A binder for the DinB-like domain-containing protein from Chloroflexota faced a mixed chemical surface. The site was largely helical, with nonpolar side chains lying among glutamates, lysines and arginines. Covering such a surface frees nonpolar groups from water, but it can also strip water from charges that then need new partners.

Target sequence: MNDIENLMNRLRSSRLKINDLIKNIPDEHIHLPIPNNEEGRNAGRFKTVQEVLYRFIAHEVEHTIHLTKILSALNKDMSEAKMILKELQESRAKLEGIIVTLEDGDLDRKPHSNEWSPRKIIDHLLHTEETFLSDMIIQVIEQKKLMERE

Starting binder, a 71-residue minibinder: MSLELIEDIIEIREDIIDFAEKFPKRKKYVVKAGFLALKAYKVLVENVDEEYKEEAEKRVDELEEVLEELK

Predicted complex (target, then binder):
């Protein structure tokens, strides 16, 4: 596993812990004050739970723009494949933003008998990605390698 | 804390402007991210200390104006 894969795994793992912490915050707690603790991380920086949560969003975006600026200044080109991969990851993030708010009891519910449940939709997406899209791309690349050896 | 937030809003706006001028074909990358930050800043400025409220709201408005122009 290379360093990029390790960083992506750490980002994913950290987010999963944060998701568990946030998902179960009741509405009556989101405005609760956070202690002003000179010894801790909150020496008056954040007043409420809500403020911390929105600051995390802004902070991540601030440094996403920061990283984008650095990579552009380094004249880092992006291939068409990398541009599509970027958009694919962003599309996955929108899907995950919906899924992360679900409860397990929602997964098999349907608005009517002719419709897919959330679980069926997600399983279909996984199956398509794991079997059709990946295999198609692998077959094209392997065909190209055989042609180059000739 | 309120001043730190105001400085961050100003800085992200300037970063977006500078990037869009230097790399116009890539500007959508920072504009999309900017709108997400704008949403968070609109909530955050509701909680700033009263003496900074007018300036914080002004800086949010200025960031929104740039993002709407660039989108």
């Amino acid at each position: 596993m290379n360093d990029i894969e390790n960083l992506m795994n750490r980002l994913r793992s950290s987010r999963l812990k944060i998701n568990d912490l946030i998902k179960n915050i009741p509405d009556e707690h989101i405005h609760l004050p956070i202690p002003n603790n000179e010894e801790g991380r909150n020496a008056g920086r954040f007043k409420t739970v809500q403020e911390v949560l929105y600051r995390f969003i802004a902070h991540e975006v601030e440094h996403t723009i920061h990283l984008t600026k650095i990579l552009s200044a380094l004249n880092k080109d992006m291939s068409e494949a990398k541009m599509i991969l970027k958009e694919l990851q962003e599309s996955r993030a929108k899907l995950e933003g919906i899924i992360v708010t679900l409860e397990d009891g929602d997964l098999d519910r349907k608005p009517h008998s002719n419709e897919w449940s959330p679980r069926k939709i997600i399983d279909h997406l996984l199956h398509t990605e794991e079997t059709f899209l990946s295999d198609m791309i692998i077959q094209v690349i392997e065909q190209k390698k055989l042609m180059e050896r000739e | 804390m309120s001043l730190e937030l105001i400085e961050d809003i100003i800085e992200i706006r300037e970063d977006i402007i500078d990037f869009a001028e230097k790399f116009p074909k890539r500007k959508k990358y920072v504009v999309k991210a900017g709108f997400l930050a704008l949403k968070a800043y609109k909530v955050l400025v509701e909680n700033v200390d009263e003496e900074y409220k007018e300036e914080a709201e002004k800086r949010v408005d200025e960031l929104e104006e740039v993002l709407e122009e660039l989108k």

All structures were generated by a model, and the effects on binding were predicted from those interfaces rather than measured. The binder met the target mainly through its first two helices. Each round edited the working design, meaning the best binder up to that point.

## Round 1: Leu36Gly, Ala40Leu, Asn47Gln

The model indicated that Leu36Gly, Ala40Leu and Asn47Gln, all in helix 2, weakened the interface. Leu36 had lain against the target's Ile57 and Val61, Ala40 against its Ile57, and Asn47 against its Glu51. The variant could not be placed reliably. Glycine may have removed nonpolar cover while leucine crowded a close approach. The starting design was retained.

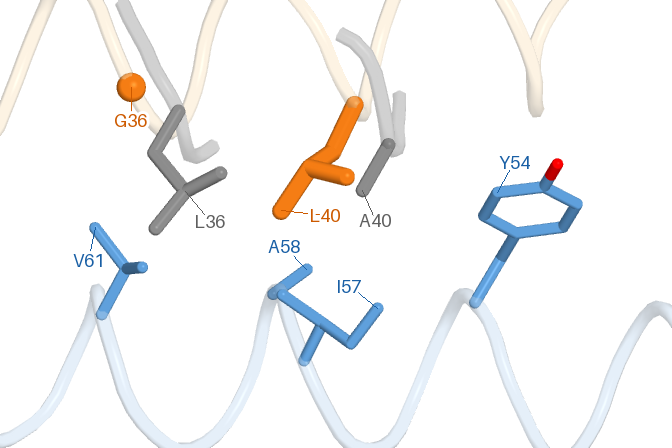
Ala40Leu and Leu36Gly near target Tyr54, Ile57, Ala58 and Val61, with old side chains gray, new ones orange and target residues blue. In every panel, a dashed line is a polar contact in that particular model; the description keeps to bonds found in a majority of the models.

## Round 2: Asp15Glu

Predicted affinity after Asp15Glu was essentially unchanged. The longer acid in helix 1 preserved the salt bridge to target Lys69, and binder Asp18 also paired with that lysine. Either acid apparently reached this flexible partner, and the edit was not adopted.

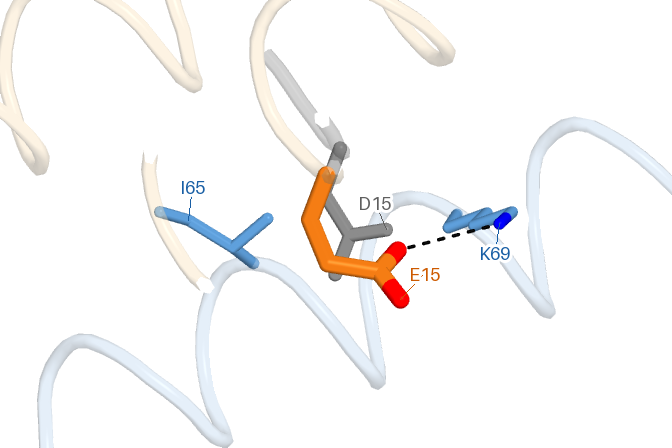
Asp15Glu beside target Ile65 and Lys69.

## Round 3: Phe19Trp, Ala33Gln

What Phe19Trp and Ala33Gln did was reduce predicted binding, and both were discarded. Phe19 in helix 1 had covered target Thr68, Lys69 and Ser72, while Ala33 in helix 2 had met target Ile65. No dependable pose emerged, so an oversized indole and a polar amide against nonpolar surface both remained possible causes.

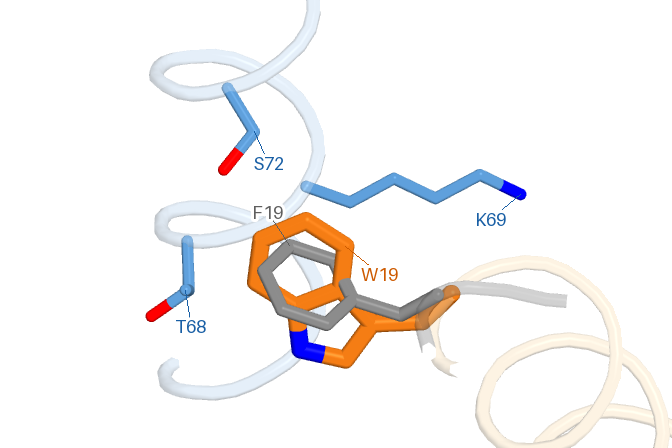
Phe19Trp beside target Thr68, Lys69 and Ser72.

## Round 4: Ile16Glu, Phe19Leu, Ala37Lys

Given Ile16Glu, Phe19Leu and Ala37Lys, the binder was expected to bind less well. Ile16 in helix 1 had touched target Ile65, and Ala37 in helix 2 had touched target Val61. Charges are costly to bury against such hydrocarbon, which offered a likely explanation, although the new pose was uncertain and the Phe19 ring had also gone. The working design stood.

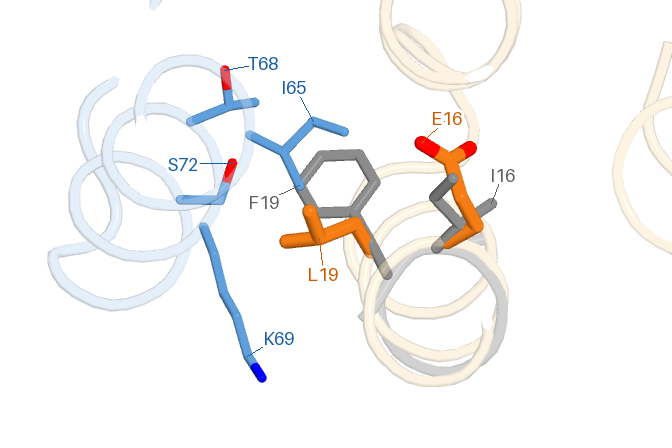
Phe19Leu and Ile16Glu, with the variant laid onto the earlier design's pose, near target Ile65, Thr68, Lys69 and Ser72.

## Round 5: Ser2Asp, Asp8Lys, Phe23Tyr

In sum, Ser2Asp, Asp8Lys and Phe23Tyr were a predicted improvement and were carried forward. In the loop between the helices, Tyr23 still rested on target Ser72 and added hydrogen bonds to the backbone of target Ser72 and Ala73, presumably through its hydroxyl. In helix 1, replacing Asp8 sacrificed a salt bridge to target Arg55 but removed an acid from beside target Glu62. Lys8 only grazed those residues, as Asp2 did target Lys47. Either the hydrogen bonding or the relieved repulsion could have helped.

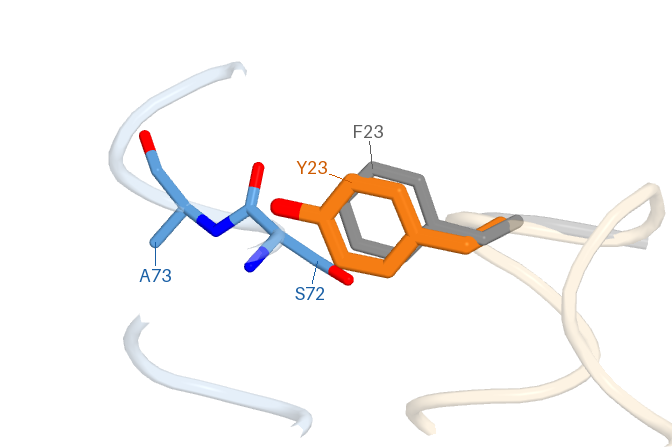
Phe23Tyr beside target Ser72 and Ala73.

## Round 6: Asp15Asn, Gly34Lys, Val43Asn

According to the model, Asp15Asn, Gly34Lys and Val43Asn greatly weakened the interface, and none was kept. Asp15 had paired with target Lys69. In helix 2, Gly34 had skimmed target Ile65 and Val43 had leaned on target Gln50 and Tyr54. Lost charge, crowding and lost nonpolar contact were all plausible, but no trustworthy pose distinguished them.

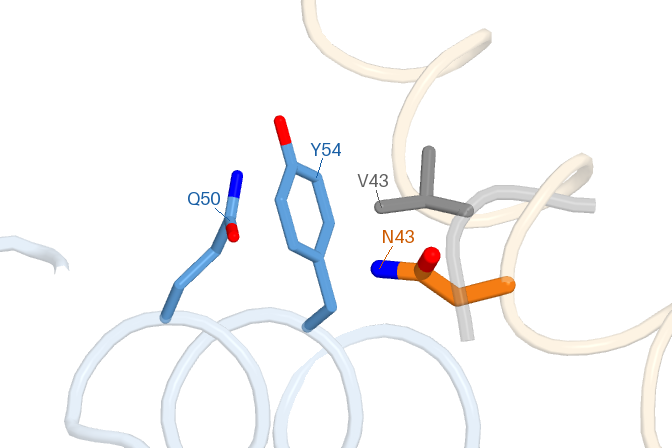
Val43Asn near target Gln50 and Tyr54.

## Round 7: Ile12Tyr, Ile16Val

Computed affinity after Ile12Tyr and Ile16Val was reduced, and the pair was dropped. Both helix 1 isoleucines had contacted target Ile65, with Ile12 also reaching target Glu62. The variant's placement was unresolved, but enlarging one side chain while shortening its neighbour may have spoiled their joint fit.

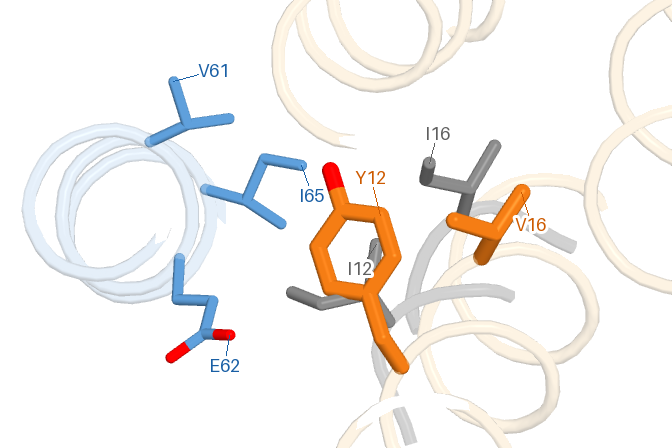
Ile12Tyr and Ile16Val near target Val61, Glu62 and Ile65.

## Round 8: Lys32Arg, Ala33Leu, Asn47Leu

The effect of Lys32Arg, Ala33Leu and Asn47Leu was to boost predicted binding, and these helix 2 edits entered the working design. Lys32 had paired with target Glu90, whereas Arg32 bridged target Glu87 as well, despite lying near target Lys86. Leu33 extended the contact with target Ile65 to Thr64. Leu47 traded hydrogen bonds to target Lys47 and Gln50 for packing against target Gln50 and Glu51.

Binder Ile16 and Val30 lost touch with target Ile65. The broader charge pairing and larger nonpolar side chains together seemed to outweigh the losses.

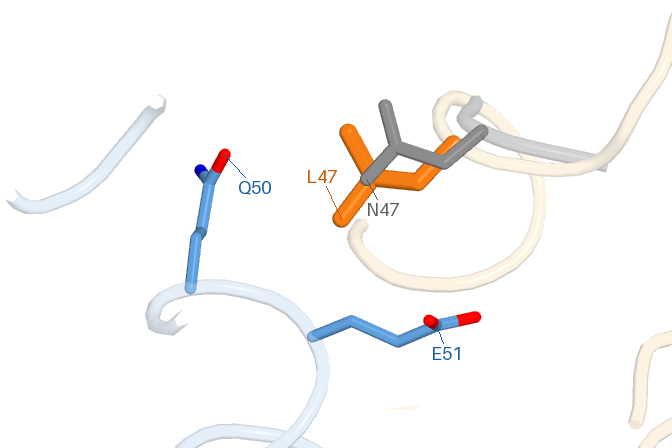
Asn47Leu beside target Gln50 and Glu51.

## Round 9: Leu36Pro, Leu44Ile

With Leu36Pro and Leu44Ile, the binder was expected to bind far worse, and both were rejected. Leu36 had covered target Val61, and Leu44 had nestled among target Glu51, Tyr54 and Arg55. No convincing complex resulted. Proline, lacking a backbone hydrogen-bond donor, may have disrupted helix 2, and isoleucine's different branching may have fitted poorly.

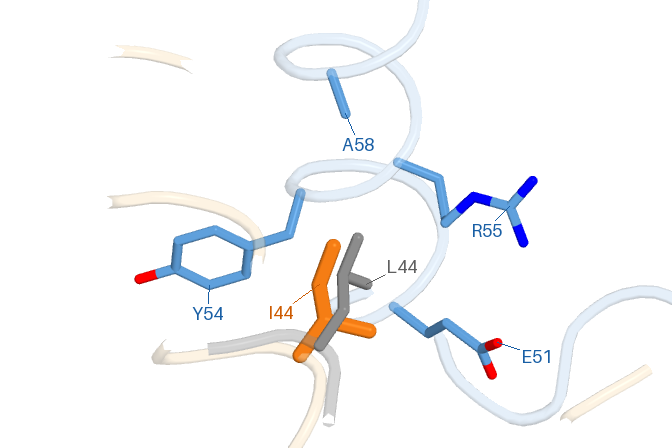
Leu44Ile among target Glu51, Tyr54, Arg55 and Ala58.

## Round 10: Met1Ser

Met1Ser amounted to a predicted improvement and was kept. At the binder's amino terminus, methionine's packing against target Arg45 gave way to a hydrogen bond between the two backbones. The smaller residue probably let the main chain approach this target loop. The gain came despite the loss of binder Tyr23's hydrogen bond to target Ala73, Val30's contact with target Thr68 and Asp49's salt bridge to target Lys47.

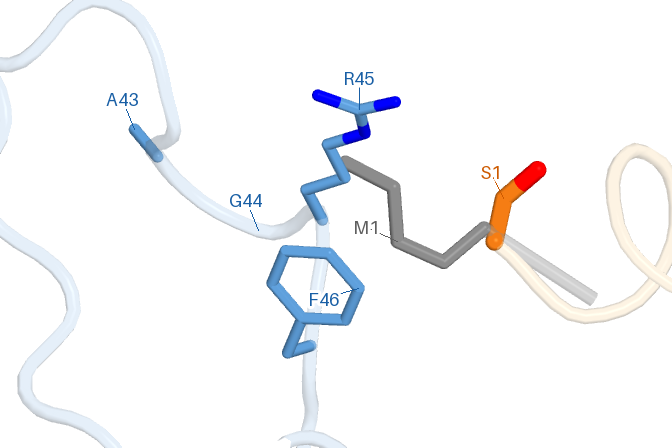
Met1Ser beside target Ala43, Gly44, Arg45 and Phe46.

## Round 11: Glu4Leu, Arg26Ile, Val43Ser

The modelled interface was weakened by Glu4Leu, Arg26Ile and Val43Ser, which were set aside. Leu4 in helix 1 could not keep the salt bridge to target Arg45, and Ile26 in helix 2 lost the hydrogen bonds to target Ser72 and the Lys76 backbone. Ser43 still met target Tyr54, but binder Leu44 left target Glu51. Polar links had apparently been surrendered for little new packing.

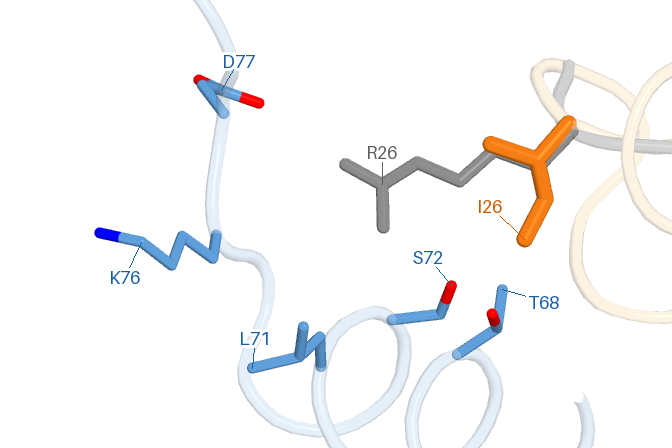
Arg26Ile near target Thr68, Ser72, Lys76 and Asp77.

## Round 12: Phe19His, Tyr41Trp

Predicted affinity after Phe19His and Tyr41Trp was sharply reduced, and neither was retained. His19 preserved the old ring's contacts and added a hydrogen bond to target Ser72. Trp41 in helix 2 lay against target Ala58 and Glu62 but lacked tyrosine's hydrogen bond to the latter, and binder Ala40 parted from target Ala58. Suspicion therefore fell on the tryptophan, though it was not tested alone.

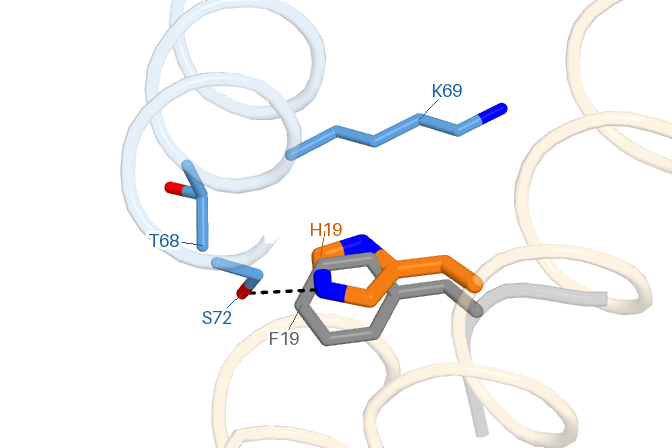
Phe19His beside target Thr68, Lys69 and Ser72.

## Round 13: Leu33Asn, Tyr41Trp

What Leu33Asn and Tyr41Trp did was cut predicted binding severely, leaving the working design as it was. Asn33 touched target Ile65 but no longer Thr64. The hydrogen bond from position 41 to target Glu62 and Ala40's contact with target Ala58 vanished again, and binder Ile12 left target Glu62. A new backbone hydrogen bond from Ser1 to target Arg55 did not compensate. The repeated pattern suggested that tyrosine's size and hydroxyl suited position 41.

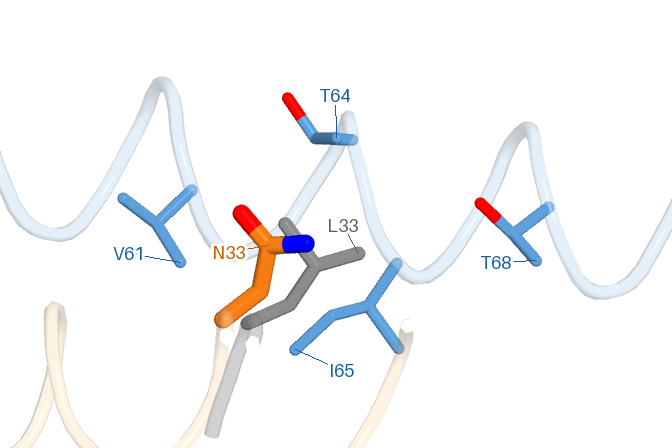
Leu33Asn near target Val61, Thr64, Ile65 and Thr68.

## Round 14: Lys28His

Given Lys28His, the binder was expected to bind about as before, and the edit was not taken up. Neither residue at this helix 2 position made lasting contact with the target. Nearby contacts shifted without evident net effect: binder Arg26, for instance, exchanged its hydrogen bonds for a salt bridge to target Asp77.

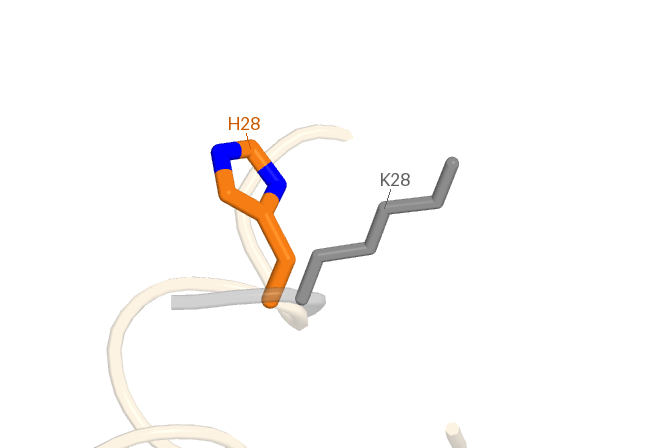
Lys28His, with no target residue close enough to be drawn.

## Round 15: Asp2Thr, Ala37Val, Val43Leu

Taken together, Asp2Thr, Ala37Val and Val43Leu were a predicted setback and were discarded. Thr2 lost the salt bridge that Asp2 had by then formed with target Lys47, although binder Asp49 took up that partner. Val37 reached target Ala58 as well as Val61, and Leu43 stayed on target Tyr54. However, binder Ile12 left target Ile65, and Phe19 and Arg26 lost interactions with target Ser72. The added bulk may have shifted the binder's seating.

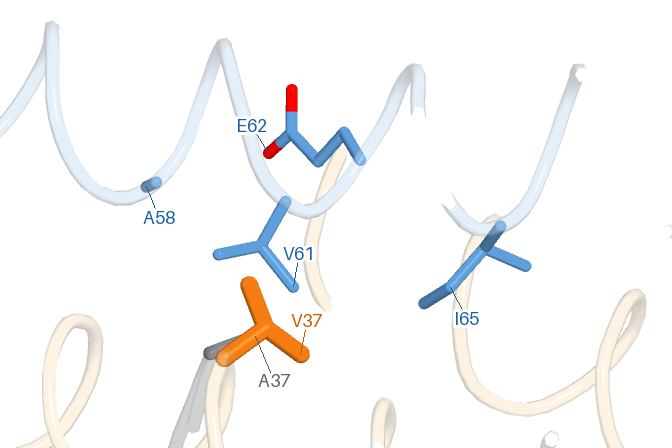
Ala37Val near target Ala58, Val61, Glu62 and Ile65.

## Round 16: Ser1Trp, Leu36Val, Ala40Gly

The model indicated that Ser1Trp, Leu36Val and Ala40Gly left the interface much weaker, so the working design stood. Ser1 had bonded to the backbone of target Arg45, while Leu36 and Ala40 together had covered target Ile57, Ala58 and Val61. With no secure pose to inspect, a crowded terminus, thinner packing and a helix loosened by glycine remained conjectures.

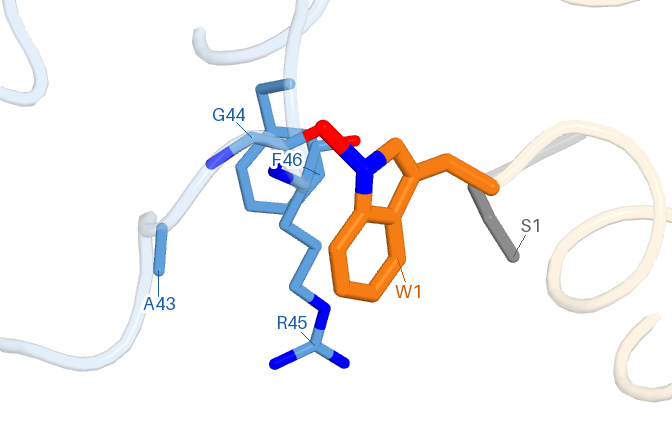
Ser1Trp beside target Ala43, Gly44, Arg45 and Phe46.

## Round 17: Asp15Glu, Phe19Val

Computed affinity after Asp15Glu and Phe19Val was improved, and both were adopted. Glu15 lay against target Ile65 and Lys69 in place of the earlier salt bridge, and Val19 touched only target Lys69. Binder Ile16 regained target Ile65, and Arg26 and Val30 settled against target Thr68, although Arg26's hydrogen bond to target Ser72 and Ala40's contact with target Ala58 were lost.

Removing the ring may have let its neighbours close in. Asp15Glu alone had been neutral, but in an earlier design, so valine could not be given sole credit.

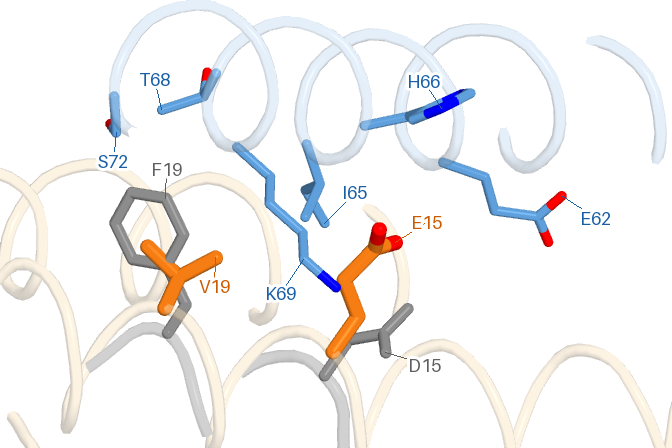
Asp15Glu and Phe19Val near target Ile65, Thr68, Lys69 and Ser72.

## Round 18: Glu11Lys, Arg26Glu

The effect of Glu11Lys and Arg26Glu was to raise predicted binding, and both were kept. Position 11 in helix 1 had no persistent target contact before or after. Glu26 stayed against target Thr68 and exchanged a hydrogen bond to the target's Lys76 backbone for a salt bridge to its Lys86. That lysine no longer sat close to binder Arg32, while Glu15 lost its packing against target Ile65 and Lys69. Better charge matching was a plausible cause, though the edits were not separated.

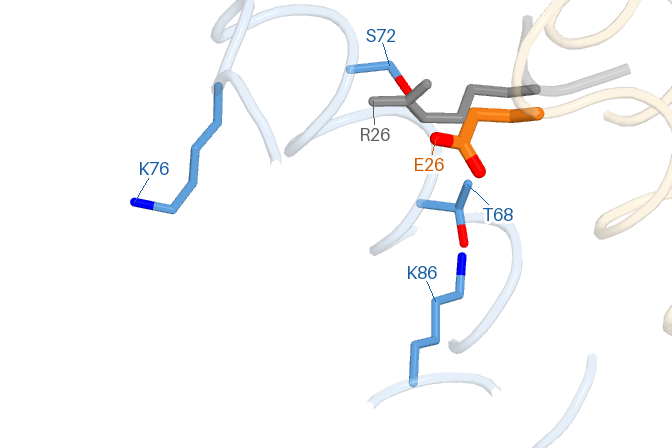
Arg26Glu near target Thr68, Ser72, Lys76 and Lys86.

## The resulting design

The working design after round 18 was the best overall, with a confidently modelled interface and far better predicted binding than the start.

Final sequence: SDLELIEKIIKIREEIIDVAEKYPKEKKYVVRLGFLALKAYKVLVELVDEEYKEEAEKRVDELEEVLEELK

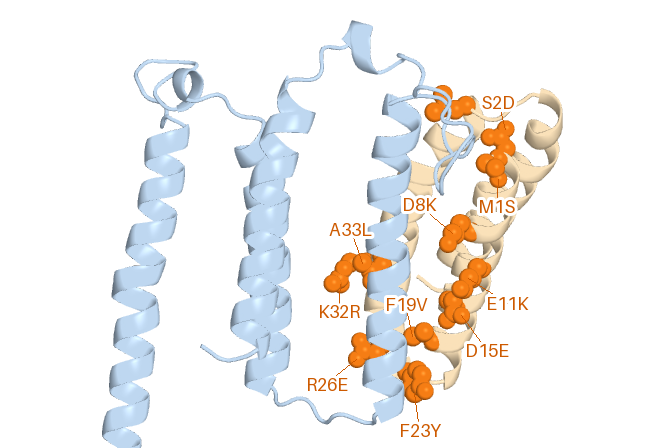
The whole final complex, with the target pale blue, the binder pale orange and side chains that differ from the start as orange spheres.

The predictions favored a nonpolar core of closely matched sizes. Binder Ile12, Ile16 and Leu33 surrounded target Ile65, and Val30 met target Thr68. Leu36, Ala37 and Ala40 covered target Val61 and Ile57, while Val43, Leu44 and Leu47 continued the packing around target Tyr54 and Glu51. Tyrosine appeared to suit position 41, where it hydrogen-bonded to target Glu62, and position 23, beside target Ser72. Position 19 needed no aromatic ring, and serine was preferred to methionine at position 1.

Around that core, the predictions favored complementary charges: binder acids at 2 and 4 for target Lys47 and Arg45, at 15 and 18 for target Lys69, and at 26 for target Lys86, with Arg32 for target Glu87 and Glu90.

Most edits came in groups, so the warnings were inferences. The predictions disfavored designs with polar or charged residues at binder positions 16, 33, 37 and 43, extra bulk at 12, 37, 40 and 41, or glycine or proline introduced into the binding face of helix 2.